Biochemist: The target is an immunity protein 30 domain-containing protein from Bacillota. Its site mixes acidic and basic side chains with exposed aromatic rings and valines, so a binder must cover greasy surface without stranding charges away from water.

The target sequence is: MYEELDEYLLGVFTLDYWYDEGFSIARDMLEKFNNSDWAKLQTNVLSKPIDWQVRFAYCTDSGINDDVIINTLTLLSNIDNDELFETCVDSLRGIVSTNNIGLISDNLTIQRIEKLLPKCGVVTRKIFEDFIGKLQKMERNSSS

The starting minibinder is: MSKEELKKKLKELIEKLLDIVDDLAEEGGDSKEVKEMAKKIPRKLKKDEYKPGVENIDEIKEFFGEMIEEMKKLVEEEK

Predicted structure:
Amino acid sequence: MYEELDEYLLGVFTLDYWYDEGFSIARDMLEKFNNSDWAKLQTNVLSKPIDWQVRFAYCTDSGINDDVIINTLTLLSNIDNDELFETCVDSLRGIVSTNNIGLISDNLTIQRIEKLLPKCGVVTRKIFEDFIGKLQKMERNSSS
Amino acid sequence: MSKEELKKKLKELIEKLLDIVDDLAEEGGDSKEVKEMAKKIPRKLKKDEYKPGVENIDEIKEFFGEMIEEMKKLVEEEK
């Protein structure tokens, strides 16, 4: 399945197609990953083109392989690309819970959000503020 | 209407639409179709946020209003 996802994410399609249908097809491929597929993903994700990485980050969801996805999104979020970073945060805010907040709560991520907030548009700002708000809520609800 | 007034109204509209989307996403729980709409709408709004010639707030209201009504139907179907 990894090879099919890899080829799909390298594909040529419009942003309208990607947001209307494409990301759902990619998410369905992730749901079919076995352990070998996850290992190939983790080995290769940092070597992929930025557009591939943004598409991957976008098509992740909770309930698939949360720990591997969280770790992978965290790695991708360290790359110096604002679109990729925003996309990683957007997906992480949909995955964060009291059970995994220790994997997600990262001081460098929060510092980068704070640096970006004054210059981002309203959609990006809502994504960043929602993420921070969820981290604060989840930290209060979890035993520290 | 001034350019500054248009930007402010567009920002307020987008914030309102995103708040509605967030509320519906929470109400829809683990629904795959609701989650997909919750991911889709913000990205489509982002495309229109700074689009040159976006002077028709009514077109944005109509298009995204229809998407939100579709999302509401999906939420009700999960109940």

Structural biologist: Every structure and outcome here is a computed prediction, not a measurement. The binder meets the site with two helices. Each candidate carries mutations in the parent, meaning the best binder so far.

Biochemist: With asparagine in place of Asp19 and serine in place of Lys46, is tighter binding predicted?

Structural biologist: No, predicted binding is far weaker. In the parent, Asp19 on helix 1 pairs with target Lys126, while Lys46 on helix 2 pairs with target Glu86 and touches Val123 and Thr124. The candidate cannot be placed reliably, so neither mutation can be singled out.

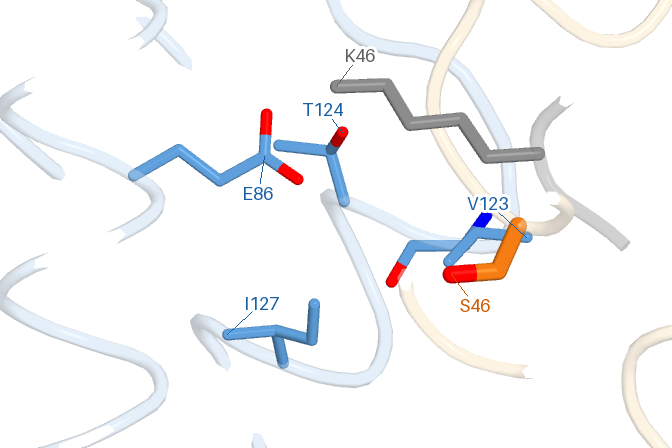
Serine (orange) in place of Lys46 (gray), overlaid on the parent's pose near target Glu86, Val123 and Thr124 (blue). These views use one predicted model apiece and draw its polar contacts as dashes; the text follows the consensus of the predictions, so the two can differ.

Biochemist: How would you characterise serine in place of Asp19 with histidine in place of Ala25?

Structural biologist: Improved binding is predicted, and this becomes the parent. Ser19 only grazes target Lys126, whose salt bridge passes to binder Asp22. His25, also on helix 1, brushes target Gly94, where alanine had no stable contact. The handover may make Asp19 dispensable, but some helix 2 contacts disappear, so the gain is not clearly explained.

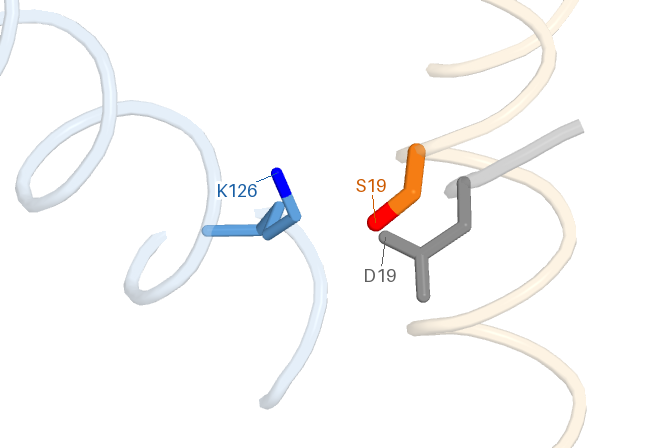
Serine in place of Asp19, beside target Lys126.

Biochemist: Does glutamine in place of Lys35, with aspartate in place of Glu36, tighten the modelled grip?

Structural biologist: Seemingly yes; the prediction improves, and both helix 2 mutations carry forward. Lys35 sat near the target's positive Arg27. Neutral glutamine hydrogen-bonds to that arginine and retains contact with target Asp61 and Ser62, plausibly turning repulsion into attraction. Asp36 keeps glutamate's contacts with target Phe23 and Ser24. Binder His25 and Asp30 also gain hydrogen bonds to target Asp61 and Ser62, respectively. The credit belongs to the pair.

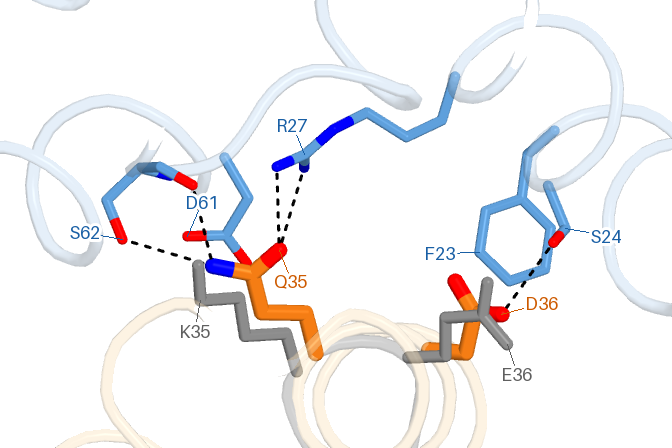
Glutamine in place of Lys35 and aspartate in place of Glu36, with target Phe23, Ser24, Arg27, Asp61 and Ser62.

Biochemist: Does glutamine in place of Lys40, with tyrosine in place of Arg43, undermine what this new parent does well?

Structural biologist: Yes, predicted binding suffers. These helix 2 positions still lie against target Phe23 and Tyr19, respectively, and Gln40 adds a hydrogen bond to the backbone of target Asp20. Contacts don't explain the decline, though removing positive charges near an acidic surface might.

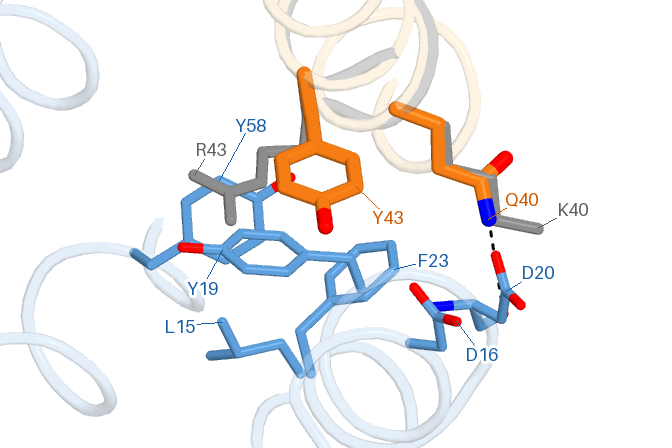
Glutamine in place of Lys40 and tyrosine in place of Arg43, near target Tyr19, Asp20 and Phe23.

Biochemist: Would you expect a stronger or weaker binder with lysine in place of Ile14 and methionine in place of Leu18?

Structural biologist: Much weaker, as modelled. On helix 1, Ile14 covered target Val122, and Leu18 rested against target Val123 and Lys126. Neither replacement keeps a lasting contact, and the binder sits differently. A charge probably suits those valines poorly, though methionine may contribute.

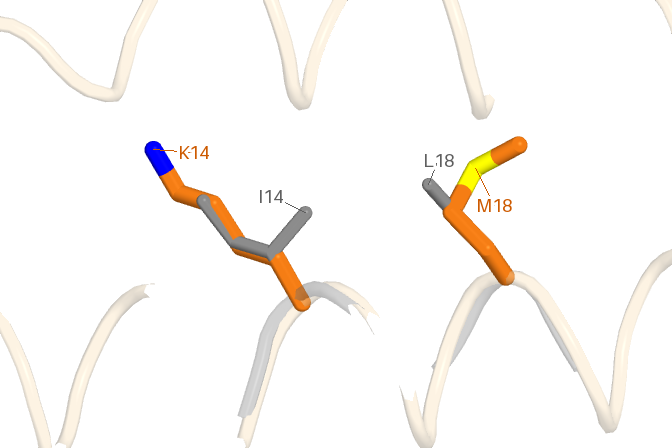
Lysine in place of Ile14 and methionine in place of Leu18, with the parent overlaid on the new pose.

Biochemist: Is binding predicted to tighten with lysine in place of Gln35 and serine in place of Ala38?

Structural biologist: No, it is predicted to weaken. Lys35 still touches target Arg27 and Asp61 but loses glutamine's hydrogen bonds, and binder Asp30 lets go of the target. Ser38 on helix 2 merely skims target Asp61, where alanine made no lasting contact. This supports glutamine at 35 without isolating it.

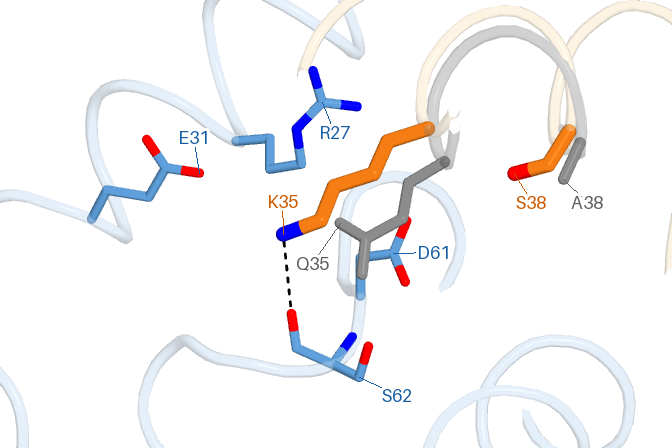
Lysine in place of Gln35 and serine in place of Ala38, near target Arg27, Asp61 and Ser62.

Biochemist: What is the outcome of isoleucine in place of Lys11 with tyrosine in place of Arg43?

Structural biologist: Severely impaired binding is predicted. Position 11 on helix 1 still meets target Val122, and position 43 still meets target Tyr19. Binder His25 and Asp30 lose their hydrogen bonds while salt bridges form elsewhere, but the mutated residues' own contacts offer no explanation.

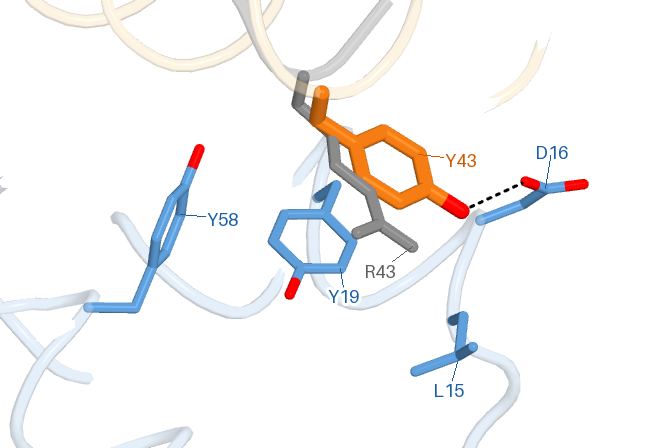
Tyrosine in place of Arg43, near target Tyr19 and Tyr58.

Biochemist: Does a candidate with leucine in place of Arg43 and isoleucine in place of Lys44 look likely to hold on more tightly?

Structural biologist: Seemingly not; its modelled grip loosens greatly. Lys44's salt bridge to target Asp20 vanishes, and in an altered pose Ile44 meets target Ile127. Leu43 stays against target Tyr19 and gains a backbone hydrogen bond to Tyr58. The lost charges may have helped position helix 2.

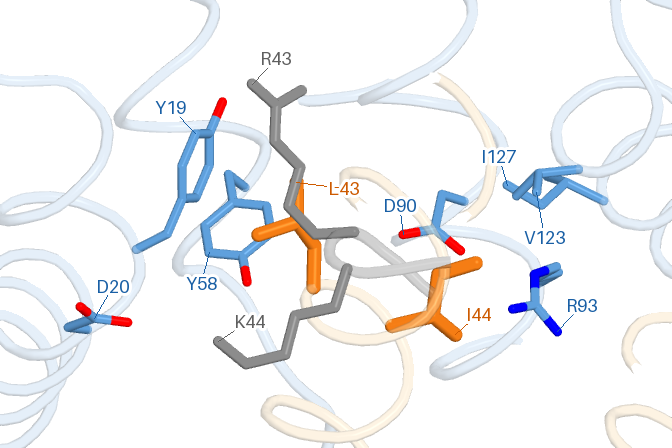
Leucine in place of Arg43 and isoleucine in place of Lys44, with target Tyr19, Asp20, Tyr58 and Ile127.

Biochemist: Does tyrosine in place of Arg43, with lysine in place of Glu49, undermine the parent?

Structural biologist: Yes, badly, in the prediction. Glu49 on helix 2 lay against target Gly121 and hydrogen-bonded to the backbone of Val122 and Val123. Lysine's side chain cannot accept such bonds and finds no stable partner. Tyr43 retains target Tyr19, but the pose changes, and either mutation could be responsible.

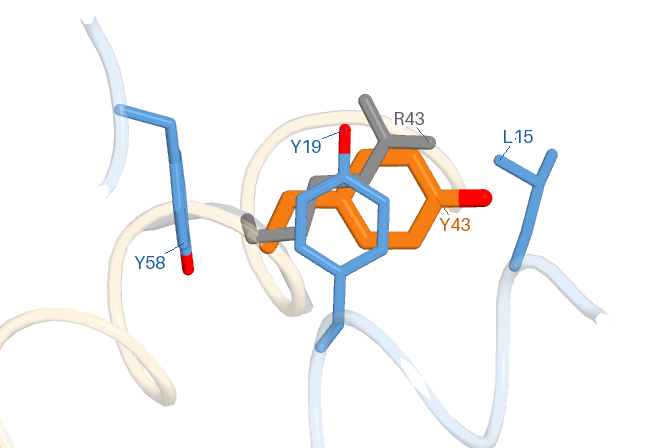
Tyrosine in place of Arg43, with target Leu15, Tyr19 and Tyr58.

Biochemist: Stronger or weaker in the prediction, with asparagine in place of Asp30 and isoleucine in place of Lys32?

Structural biologist: Far weaker, as computed. Asp30, in the loop between the helices, touched target Ser62 and Gly63; asparagine holds neither. Lys32 hydrogen-bonded to target Ser24, lay along Arg27 and paired with Asp28, whereas isoleucine only brushes Arg27. Losing this polar network is a likely cause.

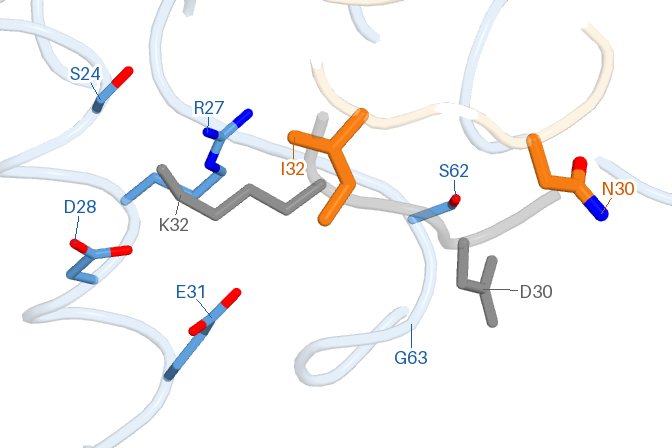
Asparagine in place of Asp30 and isoleucine in place of Lys32, near target Ser24, Arg27, Asp28 and Ser62.

Biochemist: Is tighter binding expected from tyrosine in place of Ile14 and glutamine in place of Glu49?

Structural biologist: No, computed binding is much weaker. Tyr14 loses isoleucine's contact with target Val122, and Gln49 loses glutamate's bonds to the adjoining target backbone. The ring may be too bulky, and a neutral amide may hold backbone NH groups less well than a carboxylate.

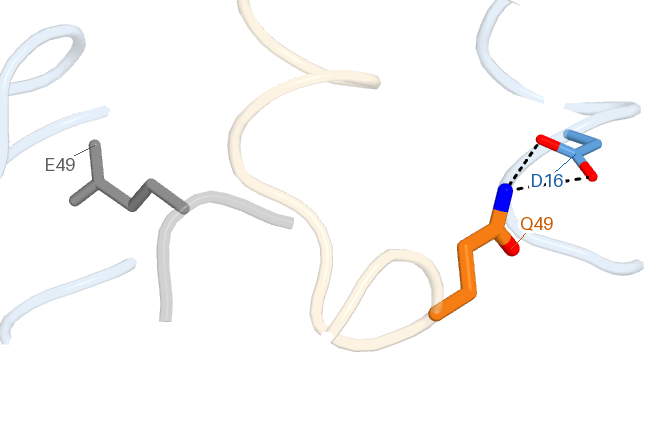
Glutamine in place of Glu49, with target Asp16 and the parent overlaid on the new pose.

Biochemist: Characterise serine in place of Pro42 with methionine in place of Arg43.

Structural biologist: Greatly impaired binding, by prediction. Ser42 on helix 2 grazes target Val123 as proline did, and Met43 touches target Tyr58 as well as Tyr19. However, binder Asp22 loses a salt bridge to target Arg93, and binder His25 and Asp30 lose hydrogen bonds. The extra packing apparently fails to compensate.

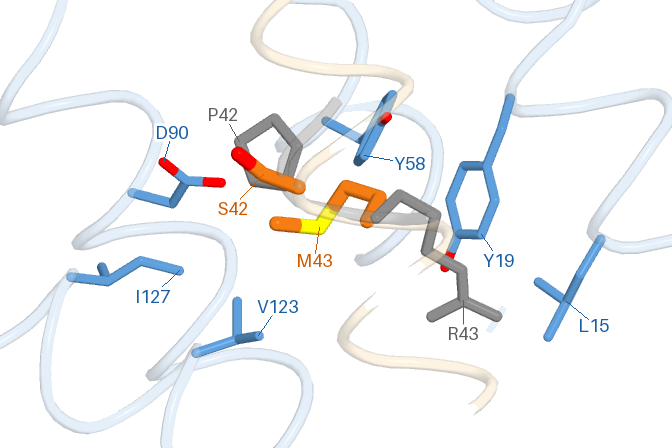
Serine in place of Pro42 and methionine in place of Arg43, near target Tyr19, Tyr58 and Val123.

Biochemist: Does aspartate in place of Lys39, with leucine in place of Arg43, give a firmer modelled hold?

Structural biologist: Seemingly not; the predicted hold loosens sharply, with no dependable pose. Lys39 on helix 2 nestled against target Phe23, Tyr58 and Asp61, hydrogen-bonding to Ser91 and the backbone of Tyr58 and Thr60. Short, negative aspartate is unlikely to reproduce that, although replacing Arg43 beside target Tyr19 may also matter.

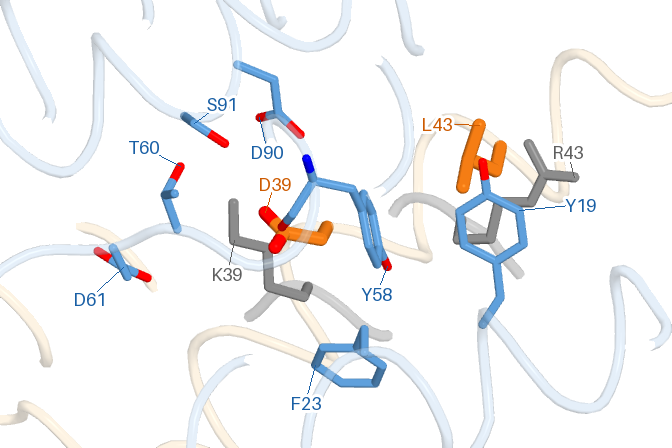
Aspartate in place of Lys39 and leucine in place of Arg43, overlaid on the parent's pose near target Tyr19, Phe23, Tyr58 and Ser91.

Biochemist: Would glutamate in place of Asp30 and isoleucine in place of Lys40 undermine the parent?

Structural biologist: Yes, predicted binding falls steeply. Asp30 engaged target Ser62 and Gly63, and Lys40 leaned on target Phe23. The candidate's placement is too uncertain to read new contacts. The longer acid might misfit, or the lysine might be missed.

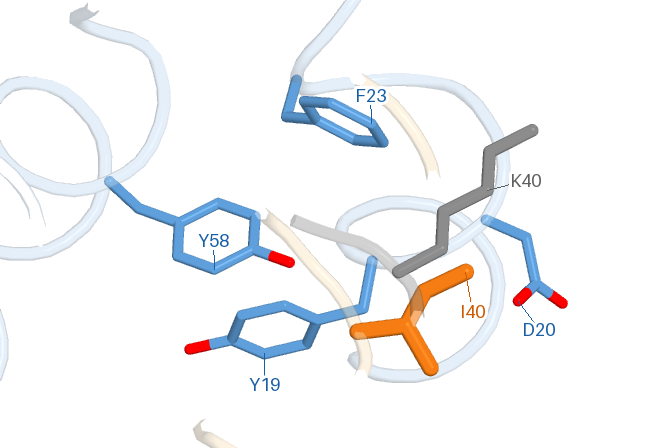
Isoleucine in place of Lys40, overlaid on the parent's pose near target Asp20 and Phe23.

Biochemist: Would you expect threonine in place of Ser19, with phenylalanine in place of His25, to be stronger or weaker?

Structural biologist: Much weaker, as predicted. Thr19 hardly reaches target Lys126, just like serine. Phenylalanine cannot make histidine's hydrogen bond to target Asp61, and binder Asp30 also disengages. That suggests polarity matters at 25, though threonine could share the blame.

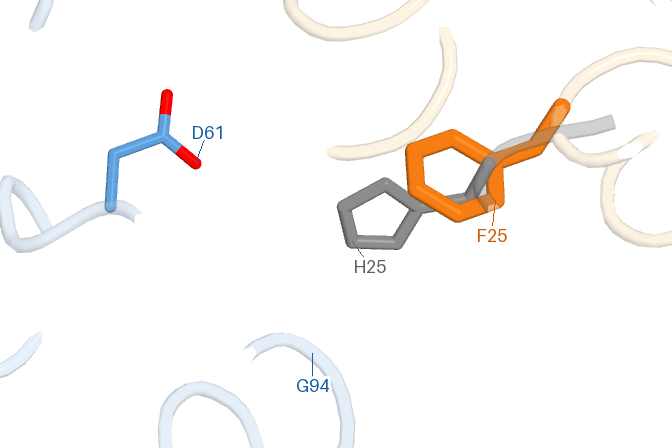
Phenylalanine in place of His25, with target Asp61 and Gly94.

Biochemist: Does aspartate in place of Glu15, with serine in place of Asp30, tighten computed binding?

Structural biologist: No, computed binding is far weaker, and no trustworthy arrangement emerges. Glu15 on helix 1 rested on target Val122, while Asp30 bonded to target Ser62. Both replacements are shorter and might fail to reach.

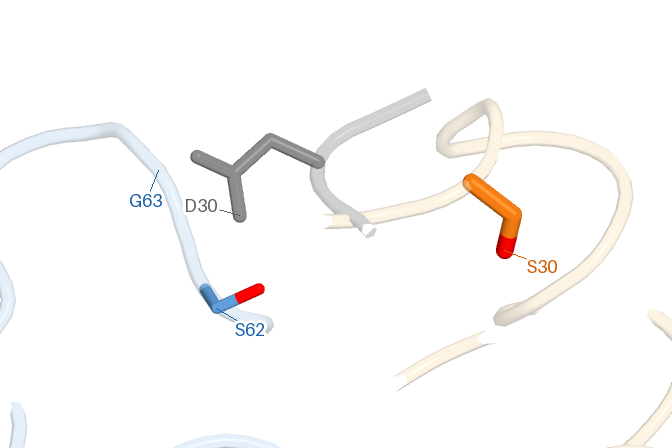
Serine in place of Asp30, overlaid on the parent's pose beside target Ser62 and Gly63.

Biochemist: How would you describe glutamine in place of Asp36 with phenylalanine in place of Glu49?

Structural biologist: Impaired binding is predicted. Gln36 preserves the contacts with target Phe23 and Ser24. Phe49 settles against target Val122 but gives up glutamate's backbone hydrogen bonds, so greasy contact may be only a partial substitute.

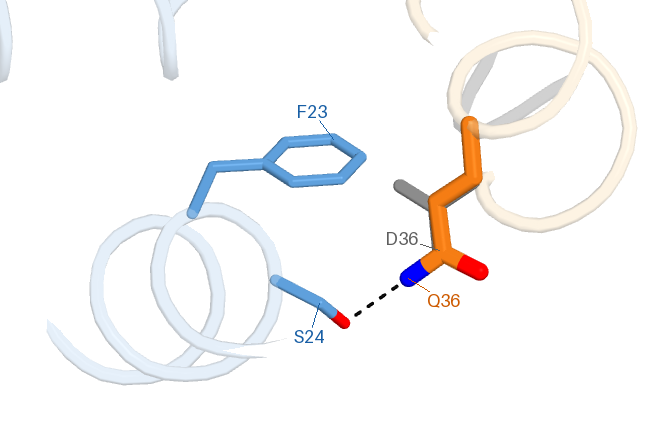
Glutamine in place of Asp36, beside target Phe23 and Ser24.

Biochemist: Which design comes out best overall?

Structural biologist: The third candidate, predicted to bind far better than the start. It carries serine in place of Asp19, histidine in place of Ala25, glutamine in place of Lys35 and aspartate in place of Glu36.

Its sequence is: MSKEELKKKLKELIEKLLSIVDDLHEEGGDSKEVQDMAKKIPRKLKKDEYKPGVENIDEIKEFFGEMIEEMKKLVEEEK

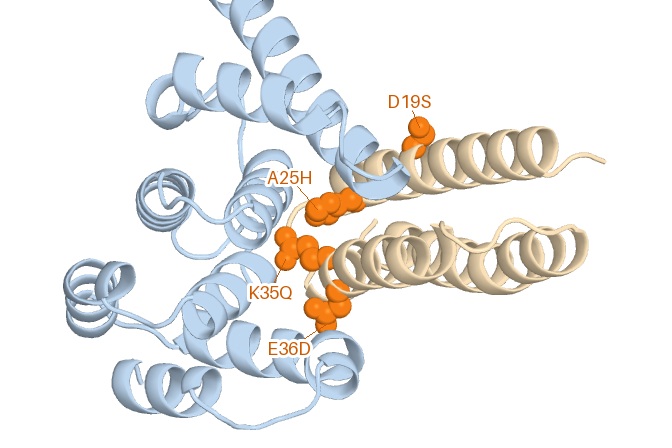
The final complex, with the target pale blue, the binder pale orange and side chains that differ from the start as orange spheres.

Biochemist: So what does this target want from a binder?

Structural biologist: Mutations come in pairs here, so individual preferences are inferences. The predictions favor aliphatic Ile14 and Leu18 over the target's valines, with a carboxylate at binder position 49 accepting backbone hydrogen bonds. Around target Asp61 and Ser62, they favor the binder's polar His25, short acidic Asp30 and neutral Gln35, which also suits target Arg27.

They also favor keeping binder Lys39 reaching toward target Tyr58 and Ser91, and keeping charges matched: binder Lys32, Lys44, Lys46 and Lys47 face target Asp28, Asp20, Glu86 and Asp16, respectively, while binder Asp22 meets target Arg93 and Lys126. They discourage charge or a bulky ring at binder position 14, lysine at 35, and trading polar contacts for hydrophobic ones. Every candidate replacing binder Asp30, Arg43 or Glu49 is predicted to bind less well.